Designing a nanobody against a cyclic nucleotide-binding domain-containing protein from Eubacteriales

Target sequence: MQAINNYASSLSNIKMITMDEARKIEQDRSPLGKFIIKEGSQYIAMDNTTGDACVGHFSSYEECMSYLNSENEALEIGSVKAVLEVSVSELNMLKHALSRYIDRENSSELSRKQELSMYRRIRKMLDFYYAR

Starting nanobody sequence: QVQLQESGGGLVQAGGSLRLSCAASGSISFISNMGWYRQAPGKQRELLASITFFGTTNYADSVKDRFTISRDNAKNTVYLQINSLKPEDTAVYYCNSWRSRSLREREEYWGQGTQVTVSS

Predicted complex (target, then binder):
């Protein structure tokens, strides 16, 4: 537990805080940052990187980390999105692979939401190219 | 998908009290802000009270001395204690839940409502 928490803090600058600290941040909208609160058997993630104090609550620390890290599409670098050049045939292969991956057992609600968003984007691109 | 279910409404005499409840179920990981609205016949729906996940409350001026919002996060339930009821408080009372993902982006859910009728 401690080693995992230390690792997460060093990579994403995510801080474990108390319920009282979270309430104060929610009220003050400061400091900016990403936070996790353990409350009994529940974990609460707070994303205050924009001052919105957005909250999600989960049954595990890993779900909180996944939620908080998903807001950084530039993967903590805060920089350029990657570009992948693919044929329509390759895009279909990616769609099929992703659709099978989405149906895996024991996926979290957060992971599935992200994966479905990507699937819908790929689907829209294919619909454009296959316009009837 | 989030479902909100209100309860605790009914017929009450003027000067009486009711405690309304709203339980959230379904995909509740992102339930954070909850609130109560009411709508009387021929009027617009009005915000009465709201409460954040961590307990910060806000009240409409018209009700702040009579109504109290609270929540039990373990049960994903919000409550509205409504005291010193007047015939003017007769309305359908709605539970609402929302969260902001950004300054311009908001997810919002509504219950079906519970009738409160105050007789003189």
């Amino acid at each position: 537990m401690q080693a995992i928490n230390n690792y997460a803090s060093s990579l994403s600058n995510i801080k474990m805080i108390t319920m009282d600290e979270a309430r104060k941040i929610e009220q003050d909208r400061s400091p900016l940052g990403k936070f996790i609160i353990k409350e009994g058997s529940q974990y609460i993630a707070m994303d205050n990187t924009t001052g919105d104090a957005c909250v999600g609550h989960f049954s595990s620390y890993e779900e909180c980390m996944s939620y908080l890290n998903s807001e950084n599409e530039a993967l903590e670098i805060g920089s350029v999105k990657a570009v992948l050049e693919v044929s329509v045939s390759e895009l279909n292969m990616l769609k099929h692979a992703l659709s099978r991956y989405i149906d895996r057992e024991n996926s979290s609600e957060l992971s599935r939401k992200q994966e479905l968003s990507m699937y819908r984007r790929i689907r829209k691109m294919l619909d454009f190219y296959y316009a009837r | 998908q989030v479902q909100l279910q209100e309860s605790g409404g009914g017929l009450v005499q003027a000067g009486g009290s009711l405690r309304l409840s709203c339980a959230a179920s379904g995909s509740i990981s992102f339930i954070s802000n909850m609130g109560w609205y009411r709508q009387a016949p021929g009027k617009q729906r009005e915000l009465l009270a709201s409460i954040t996940f961590f307990g910060t409350t806000n009240y409409a001026d018209s009700v702040k001395d009579r109504f109290t919002i609270s929540r039990d996060n373990a049960k994903n339930t919000v409550y509205l204690q409504i005291n010193s009821l007047k015939p003017e408080d007769t309305a359908v009372y709605y539970c609402n839940s929302w969260r902001s993902r950004s300054l311009r982006e908001r997810e919002e859910y509504w219950g079906q409502g519970t009738q409160v009728t105050v007789s003189s």

The site on the target combined helices, strands and loops. The helices supplied Met19, Ala22, Arg23, Glu26, Gln27 and Tyr67. The strands supplied Ile37, Glu39, Gln42, Ile44, Met46 and the stretch from Cys54 to Phe58, while Thr50 and Asp52 lay in loops.

Every structure and binding effect described here was predicted by computer, not measured. Residues are numbered sequentially along each chain, without an antibody numbering scheme. Each design was made from the incumbent, the best design up to that point, and all mutations were in the binder's antigen-binding loops, CDR1 to CDR3. The starting nanobody could not be placed reliably on the target.

Design 1. Ser29Asp put a negative charge in CDR1, replacing a serine with no known contacts. Judged against the starting nanobody, it was predicted to weaken binding. The aspartate variant could not be placed reliably either, so no contact explained the loss.

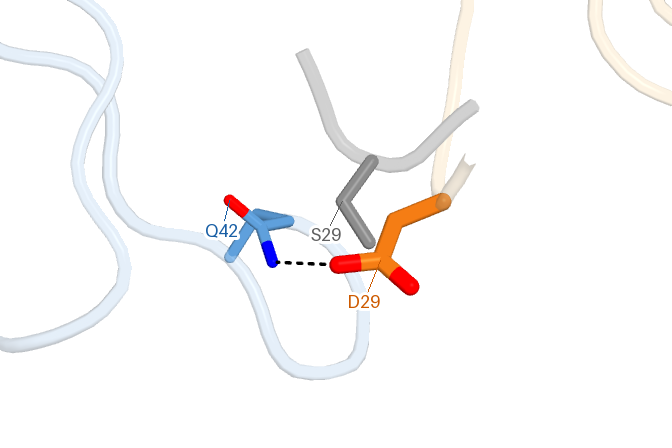
Ser29Asp near target Gln42, with the old binder overlaid on the new pose, the old side chain in gray, the new one in orange and target residues in blue. Each close-up shows one of several predicted models, with close polar atoms joined by dashes; a bond that most other predictions lack is treated as absent in the text.

Design 2. Phe30Arg/Leu103Glu exchanged hydrophobic residues in CDR1 and CDR3 for charged ones, and neither original had an established partner. The variant's computed affinity seemed about the same as the incumbent's. Its pose remained uncertain, so the tie said little about what these positions would need in a defined interface.

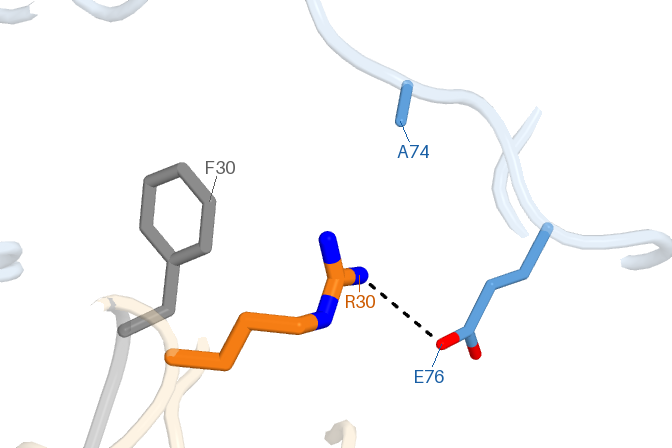
Phe30Arg near target Ala74 and Glu76, with the old binder overlaid on the new pose.

Design 3. Phe54Met/Ser102Thr replaced a CDR2 ring with a flexible chain and added a methyl group in CDR3, both at positions whose contacts were unknown. The pair pushed predicted binding downward. No dependable pose emerged, and the loss could not be assigned to either mutation.

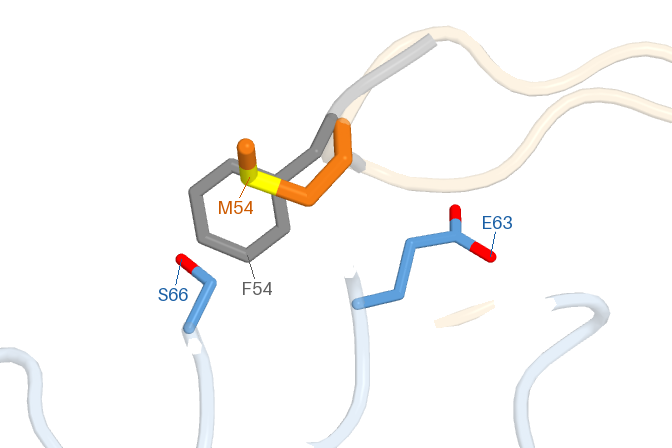
Phe54Met near target Glu63 and Ser66, with the old binder overlaid on the new pose.

Design 4. Arg99Lys kept the positive charge at a CDR3 position with no established contacts. With it in place, the binder appeared in the model roughly to match the incumbent. Lys99 made no consistent contact with the target, which may be why the swap mattered little. It was not kept.

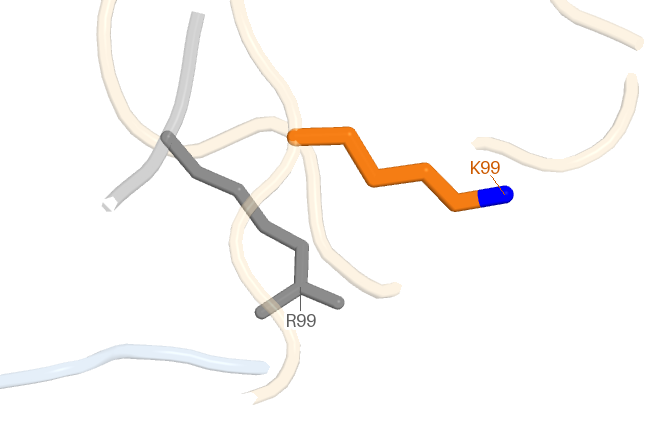
Arg99Lys, with the old binder overlaid on the new pose and no target residue near enough to draw.

Design 5. Ser29Trp/Phe54Lys added bulk to CDR1 and traded a CDR2 ring for a charge, again with no known contacts for the old residues. Against the incumbent, this was predicted to be a poorer binder. The pose was still unresolved. Both designs that removed Phe54 had now lost ground, although each carried a second mutation.

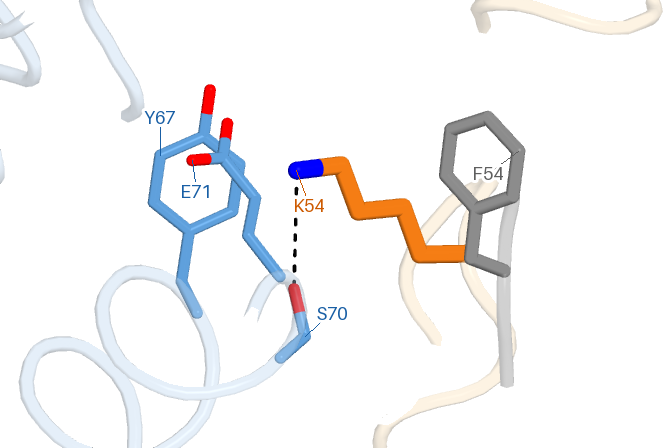
Phe54Lys near target Tyr67, Ser70 and Glu71, with the old binder overlaid on the new pose.

Design 6. Phe53His introduced a smaller, more polar ring in CDR2, where the phenylalanine had no assigned partner. Judged against the incumbent, it diminished predicted binding. A preference for a hydrophobic ring was plausible, but there was no reliable pose to confirm it.

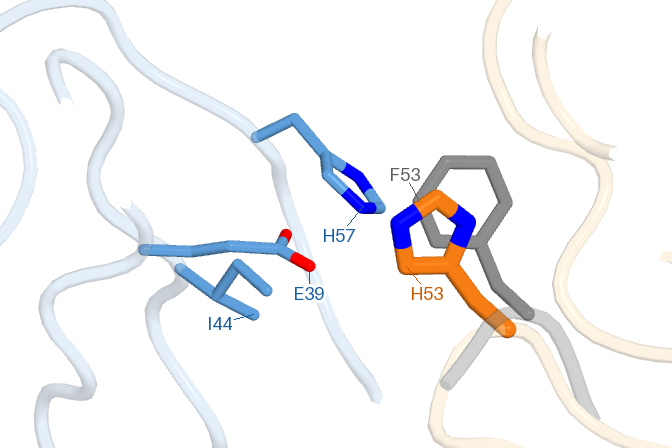
Phe53His near target Glu39, Ile44 and His57, with the old binder overlaid on the new pose.

Design 7. Ser32Asn replaced a CDR1 hydroxyl, whose contacts were undetermined, with an amide. The variant's predicted affinity was higher than that of the starting nanobody, and it became the incumbent. The binder now had a defined pose, in which Asn32 hydrogen-bonded to target Glu26 and packed against target Val55. An amide reaches farther than a serine hydroxyl and readily donates a hydrogen bond to a carboxylate. It probably helped settle the binder by linking it to a helix and a strand at once.

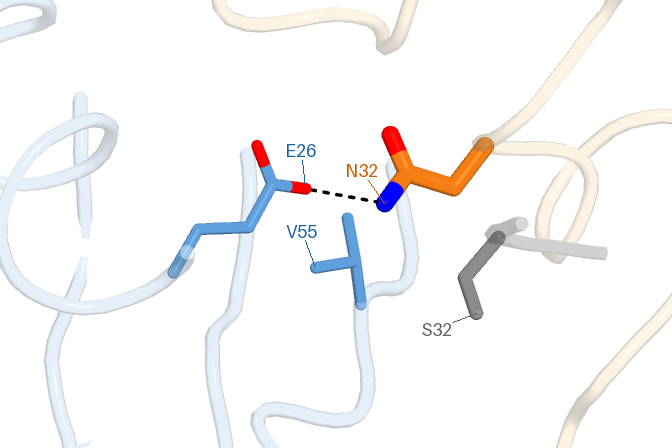
Ser32Asn with target Glu26 and Val55.

Design 8. Thr56Asn altered a CDR2 residue that hydrogen-bonded to target Glu26 and Gln27 and rested against Gln27. The mutation moved predicted binding upward and was carried forward. Asn56 kept a bond to Glu26 but left Gln27 for target Arg23, packing against it and bonding to its backbone. The pose shifted, and binder Ile28 lost a backbone hydrogen bond to target His57. The longer amide, able both to donate and to accept hydrogen bonds, apparently suited this charged helix well enough to offset that loss.

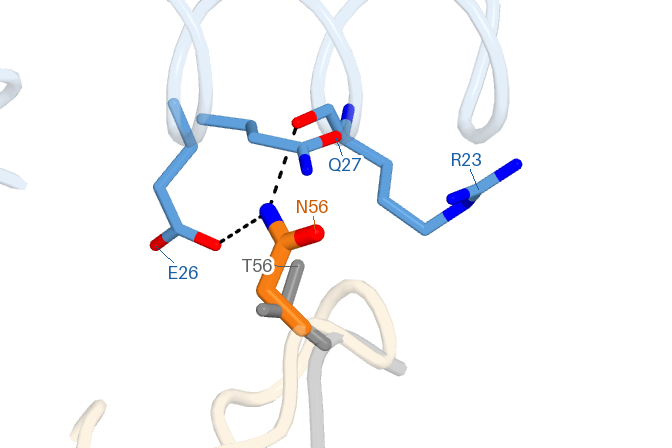
Thr56Asn with target Arg23, Glu26 and Gln27.

Design 9. Ser29Asn/Leu103Pro changed CDR1 and CDR3 together. Ser29 had hydrogen-bonded to the backbone of target His57 through both its own backbone and its side chain, while Leu103 had leaned on target Asp52. With the pair in place, the binder was predicted to outbind the incumbent, and both mutations were kept.

The pose shifted again. Asn29 retained the bond between backbones and packed against His57 in place of the side-chain bond. Pro103 touched both Asp52 and Cys54 of the target. Better packing on the histidine or a stiffer CDR3 might have helped, but the design did not separate these effects.

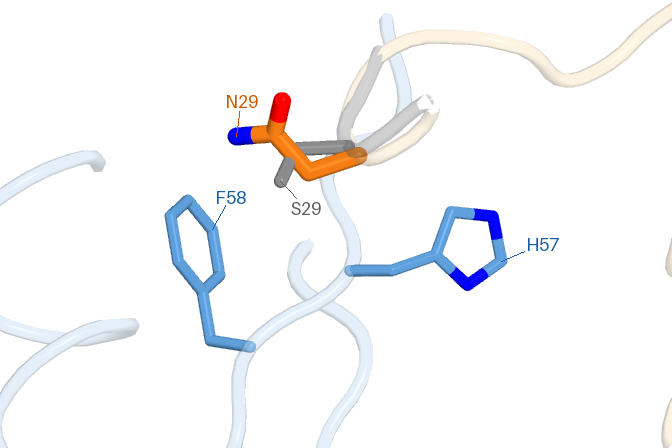
Ser29Asn with target His57 and Phe58, with the old binder overlaid on the new pose.

Design 10. Ile31Tyr enlarged a CDR1 residue that engaged target His57 through a backbone hydrogen bond. Against the incumbent, it was predicted to leave a far poorer binder. Tyr31 packed on target Gln42 and His57, but its backbone bond was gone and the pose had moved. Binder Asn29 lost both its bond and its packing with His57, and binder Phe30 left target Gly56. The large ring probably pushed CDR1 out of alignment with the strand, at a cost its own contacts could not repay.

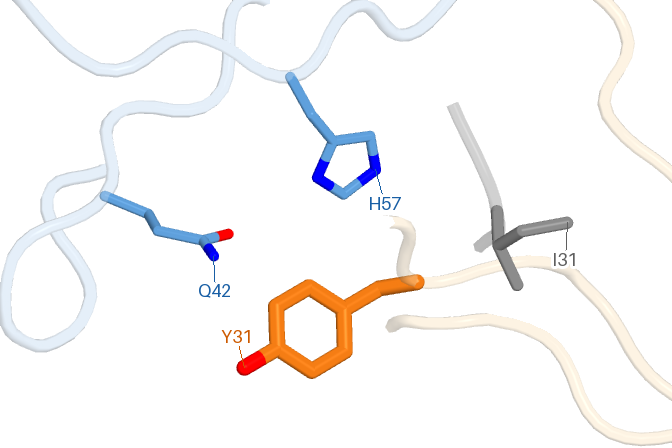
Ile31Tyr with target Gln42 and His57.

Design 11. Asn56Thr restored the original CDR2 residue. In the incumbent, Asn56 packed on target Arg23 and hydrogen-bonded to its backbone, its side chain and target Glu26. The reversion lowered predicted binding. Thr56 returned to bonding with Glu26 and Gln27 and packing on Gln27, while binder Asn29 swapped its packing on target His57 for another bond to that residue's backbone. Asparagine had now been favored over threonine in two backgrounds, suggesting that engaging Arg23 was worth more than engaging Gln27.

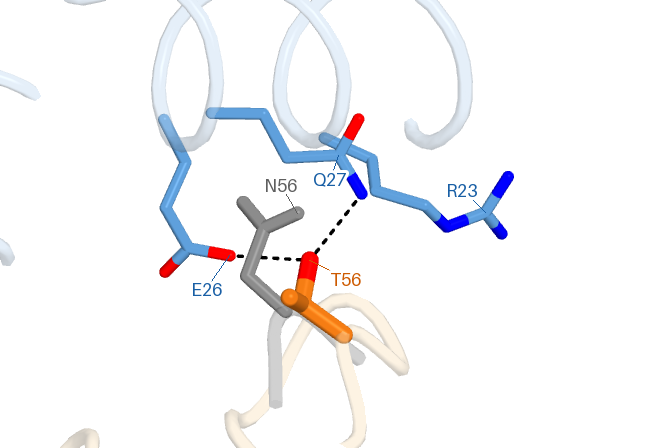
Asn56Thr with target Arg23, Glu26 and Gln27.

Design 12. Asn29Leu put a hydrophobic side chain of similar size on the CDR1 residue that lay against target His57 and bonded to it backbone to backbone. The variant's modelled affinity was far below the incumbent's. Leu29 packed on target Gln42 instead, and the pose shifted. Binder Phe30 lost target Gly56 and Tyr67, and binder Asn32 lost its bond to Glu26, though it gained packing on His57. Leucine's backbone can form the same bonds as asparagine's, so the side chain probably influenced where the whole loop settled.

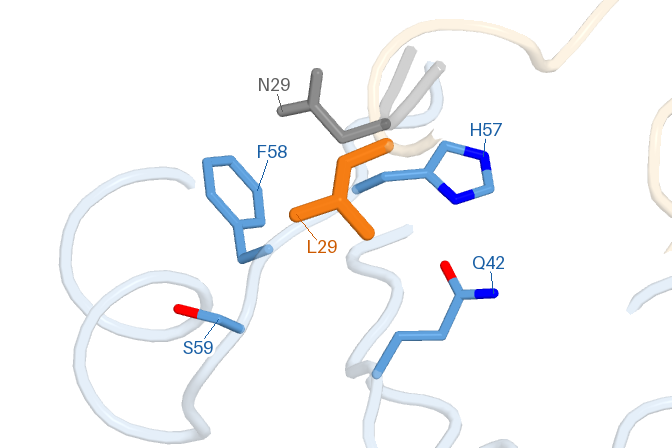
Asn29Leu with target Gln42, His57, Phe58 and Ser59.

Design 13. Thr52Ser removed a methyl group from a CDR2 residue that hydrogen-bonded to target Glu26 and packed against it. This left predicted binding essentially where it was, and Thr52 stayed. Ser52 kept the hydrogen bond and lost the packing, which suggested that the hydroxyl was the useful part of the residue.

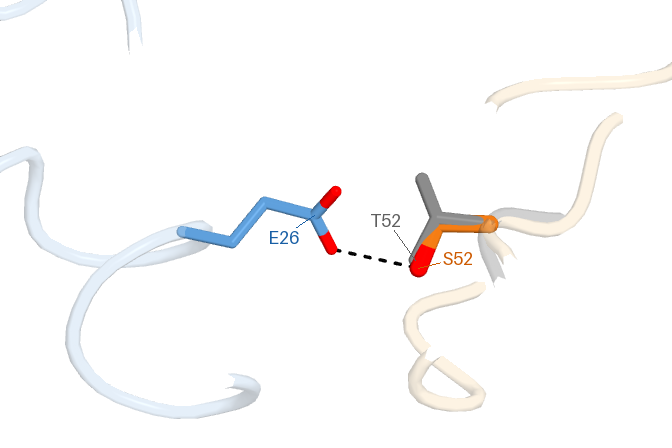
Thr52Ser with target Glu26.

Design 14. Asn29Pro placed a rigid ring in CDR1, where asparagine had packed on target His57 and paired with its backbone. With proline in place, the binder was predicted to underperform the incumbent by a wide margin. Pro29 only grazed His57. In the shifted pose, binder Ile31 lost its backbone bond to His57, and binder Phe30 lost target Gly56 and Phe58. Proline lacks a backbone NH and restricts the chain's shape, and either could have spoiled the pairing. As with leucine, the disruption spread along CDR1.

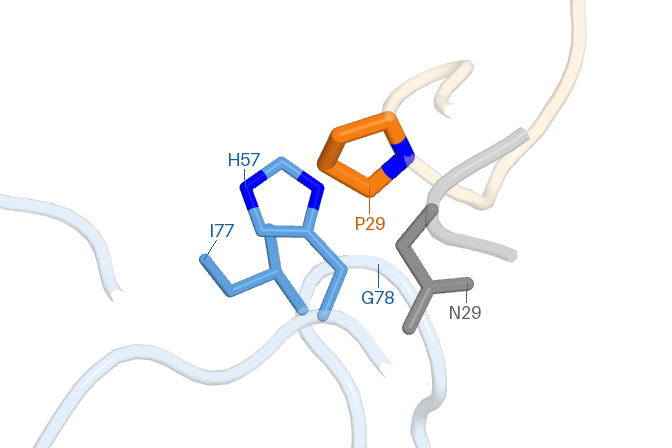
Asn29Pro near target His57, Ile77 and Gly78, with the old binder overlaid on the new pose.

Design 15. Pro103Val replaced the CDR3 proline that rested on target Asp52 and Cys54. Against the incumbent, it was predicted to leave binding about unchanged, and Pro103 stayed. Val103 touched only Asp52, and binder Arg101 no longer packed on target Tyr67. Neither those lost contacts nor proline's rigidity seemed essential. This hinted that Asn29 had mattered in design 9, though it did not isolate that mutation.

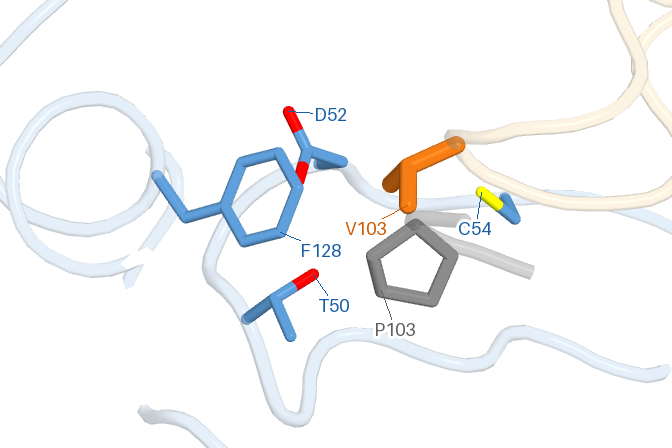
Pro103Val with target Thr50, Asp52, Cys54 and Phe128.

Design 16. Phe30Met/Gly55Ser changed a CDR1 ring that packed on target Gly56, Phe58 and Tyr67, along with a CDR2 glycine that only brushed target Arg23. Judged against the incumbent, the pair sharply reduced predicted binding. Met30 kept only Tyr67, the pose shifted, and binder Arg101 lost its packing on that tyrosine. Ser55 gained a backbone hydrogen bond to Arg23. Losing the ring's broad contact was a plausible cause, but serine might also have strained a turn that needed glycine. The tolerance of Arg30 in design 2 was little guide, since that binder had no settled pose.

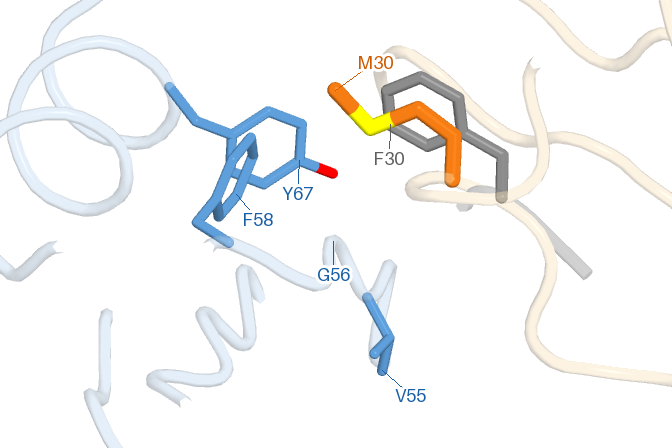
Phe30Met with target Val55, Gly56, Phe58 and Tyr67.

The best design overall was design 9, carrying Ser29Asn/Ser32Asn/Thr56Asn/Leu103Pro. It was predicted to bind far better than the starting nanobody, with a confidently modelled interface.

Final sequence: QVQLQESGGGLVQAGGSLRLSCAASGSINFINNMGWYRQAPGKQRELLASITFFGNTNYADSVKDRFTISRDNAKNTVYLQINSLKPEDTAVYYCNSWRSRSPREREEYWGQGTQVTVSS

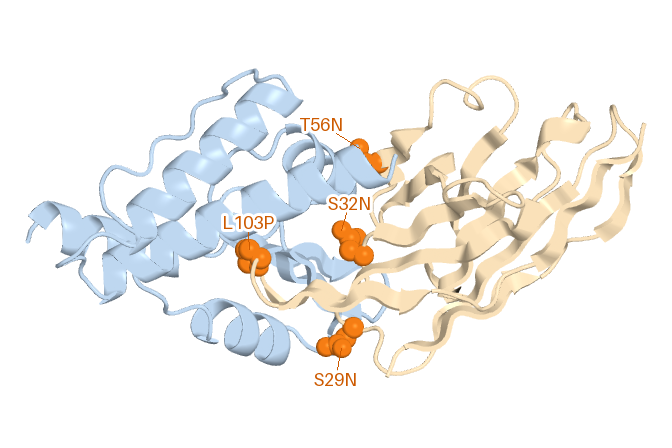
The whole final complex, with the target in pale blue, the binder in pale orange and the side chains that differ from the start as orange spheres.

The predictions favored a binder whose CDR1 lay along the target strand, with the backbones of binder residues 29 and 31 bonded to target His57. Small, neutral, polar residues, asparagine or serine, supported this arrangement at position 29, as did isoleucine at 31. Around target Glu26, the predictions favored neutral hydrogen-bonding groups: asparagine at binder position 32, threonine or serine at 52, and asparagine at 56, where it also reached target Arg23.

Aromatic rings supplied the hydrophobic contact. Binder Phe30 lay against target Gly56, Phe58 and Tyr67, and binder Phe53 against target Met19, Ile44 and His57. Binder Phe54 sat between the helix at Met19, Ala22, Arg23 and Glu26 and the strand residues Ile37, Ile44, Met46 and Val55. All were worth keeping, though Phe30 and Phe54 were never mutated alone. In CDR3, Arg101 packed on and made a backbone bond to target Tyr67, while position 103 accepted proline or valine.

The predictions argued most strongly against leucine or proline at 29, tyrosine at 31 and the Phe30Met/Gly55Ser pair, all of which shifted the pose and cost CDR1 contacts with the strand. They also disfavored threonine at 56 and, without a reliable structure to show why, aspartate at 29 and histidine at 53.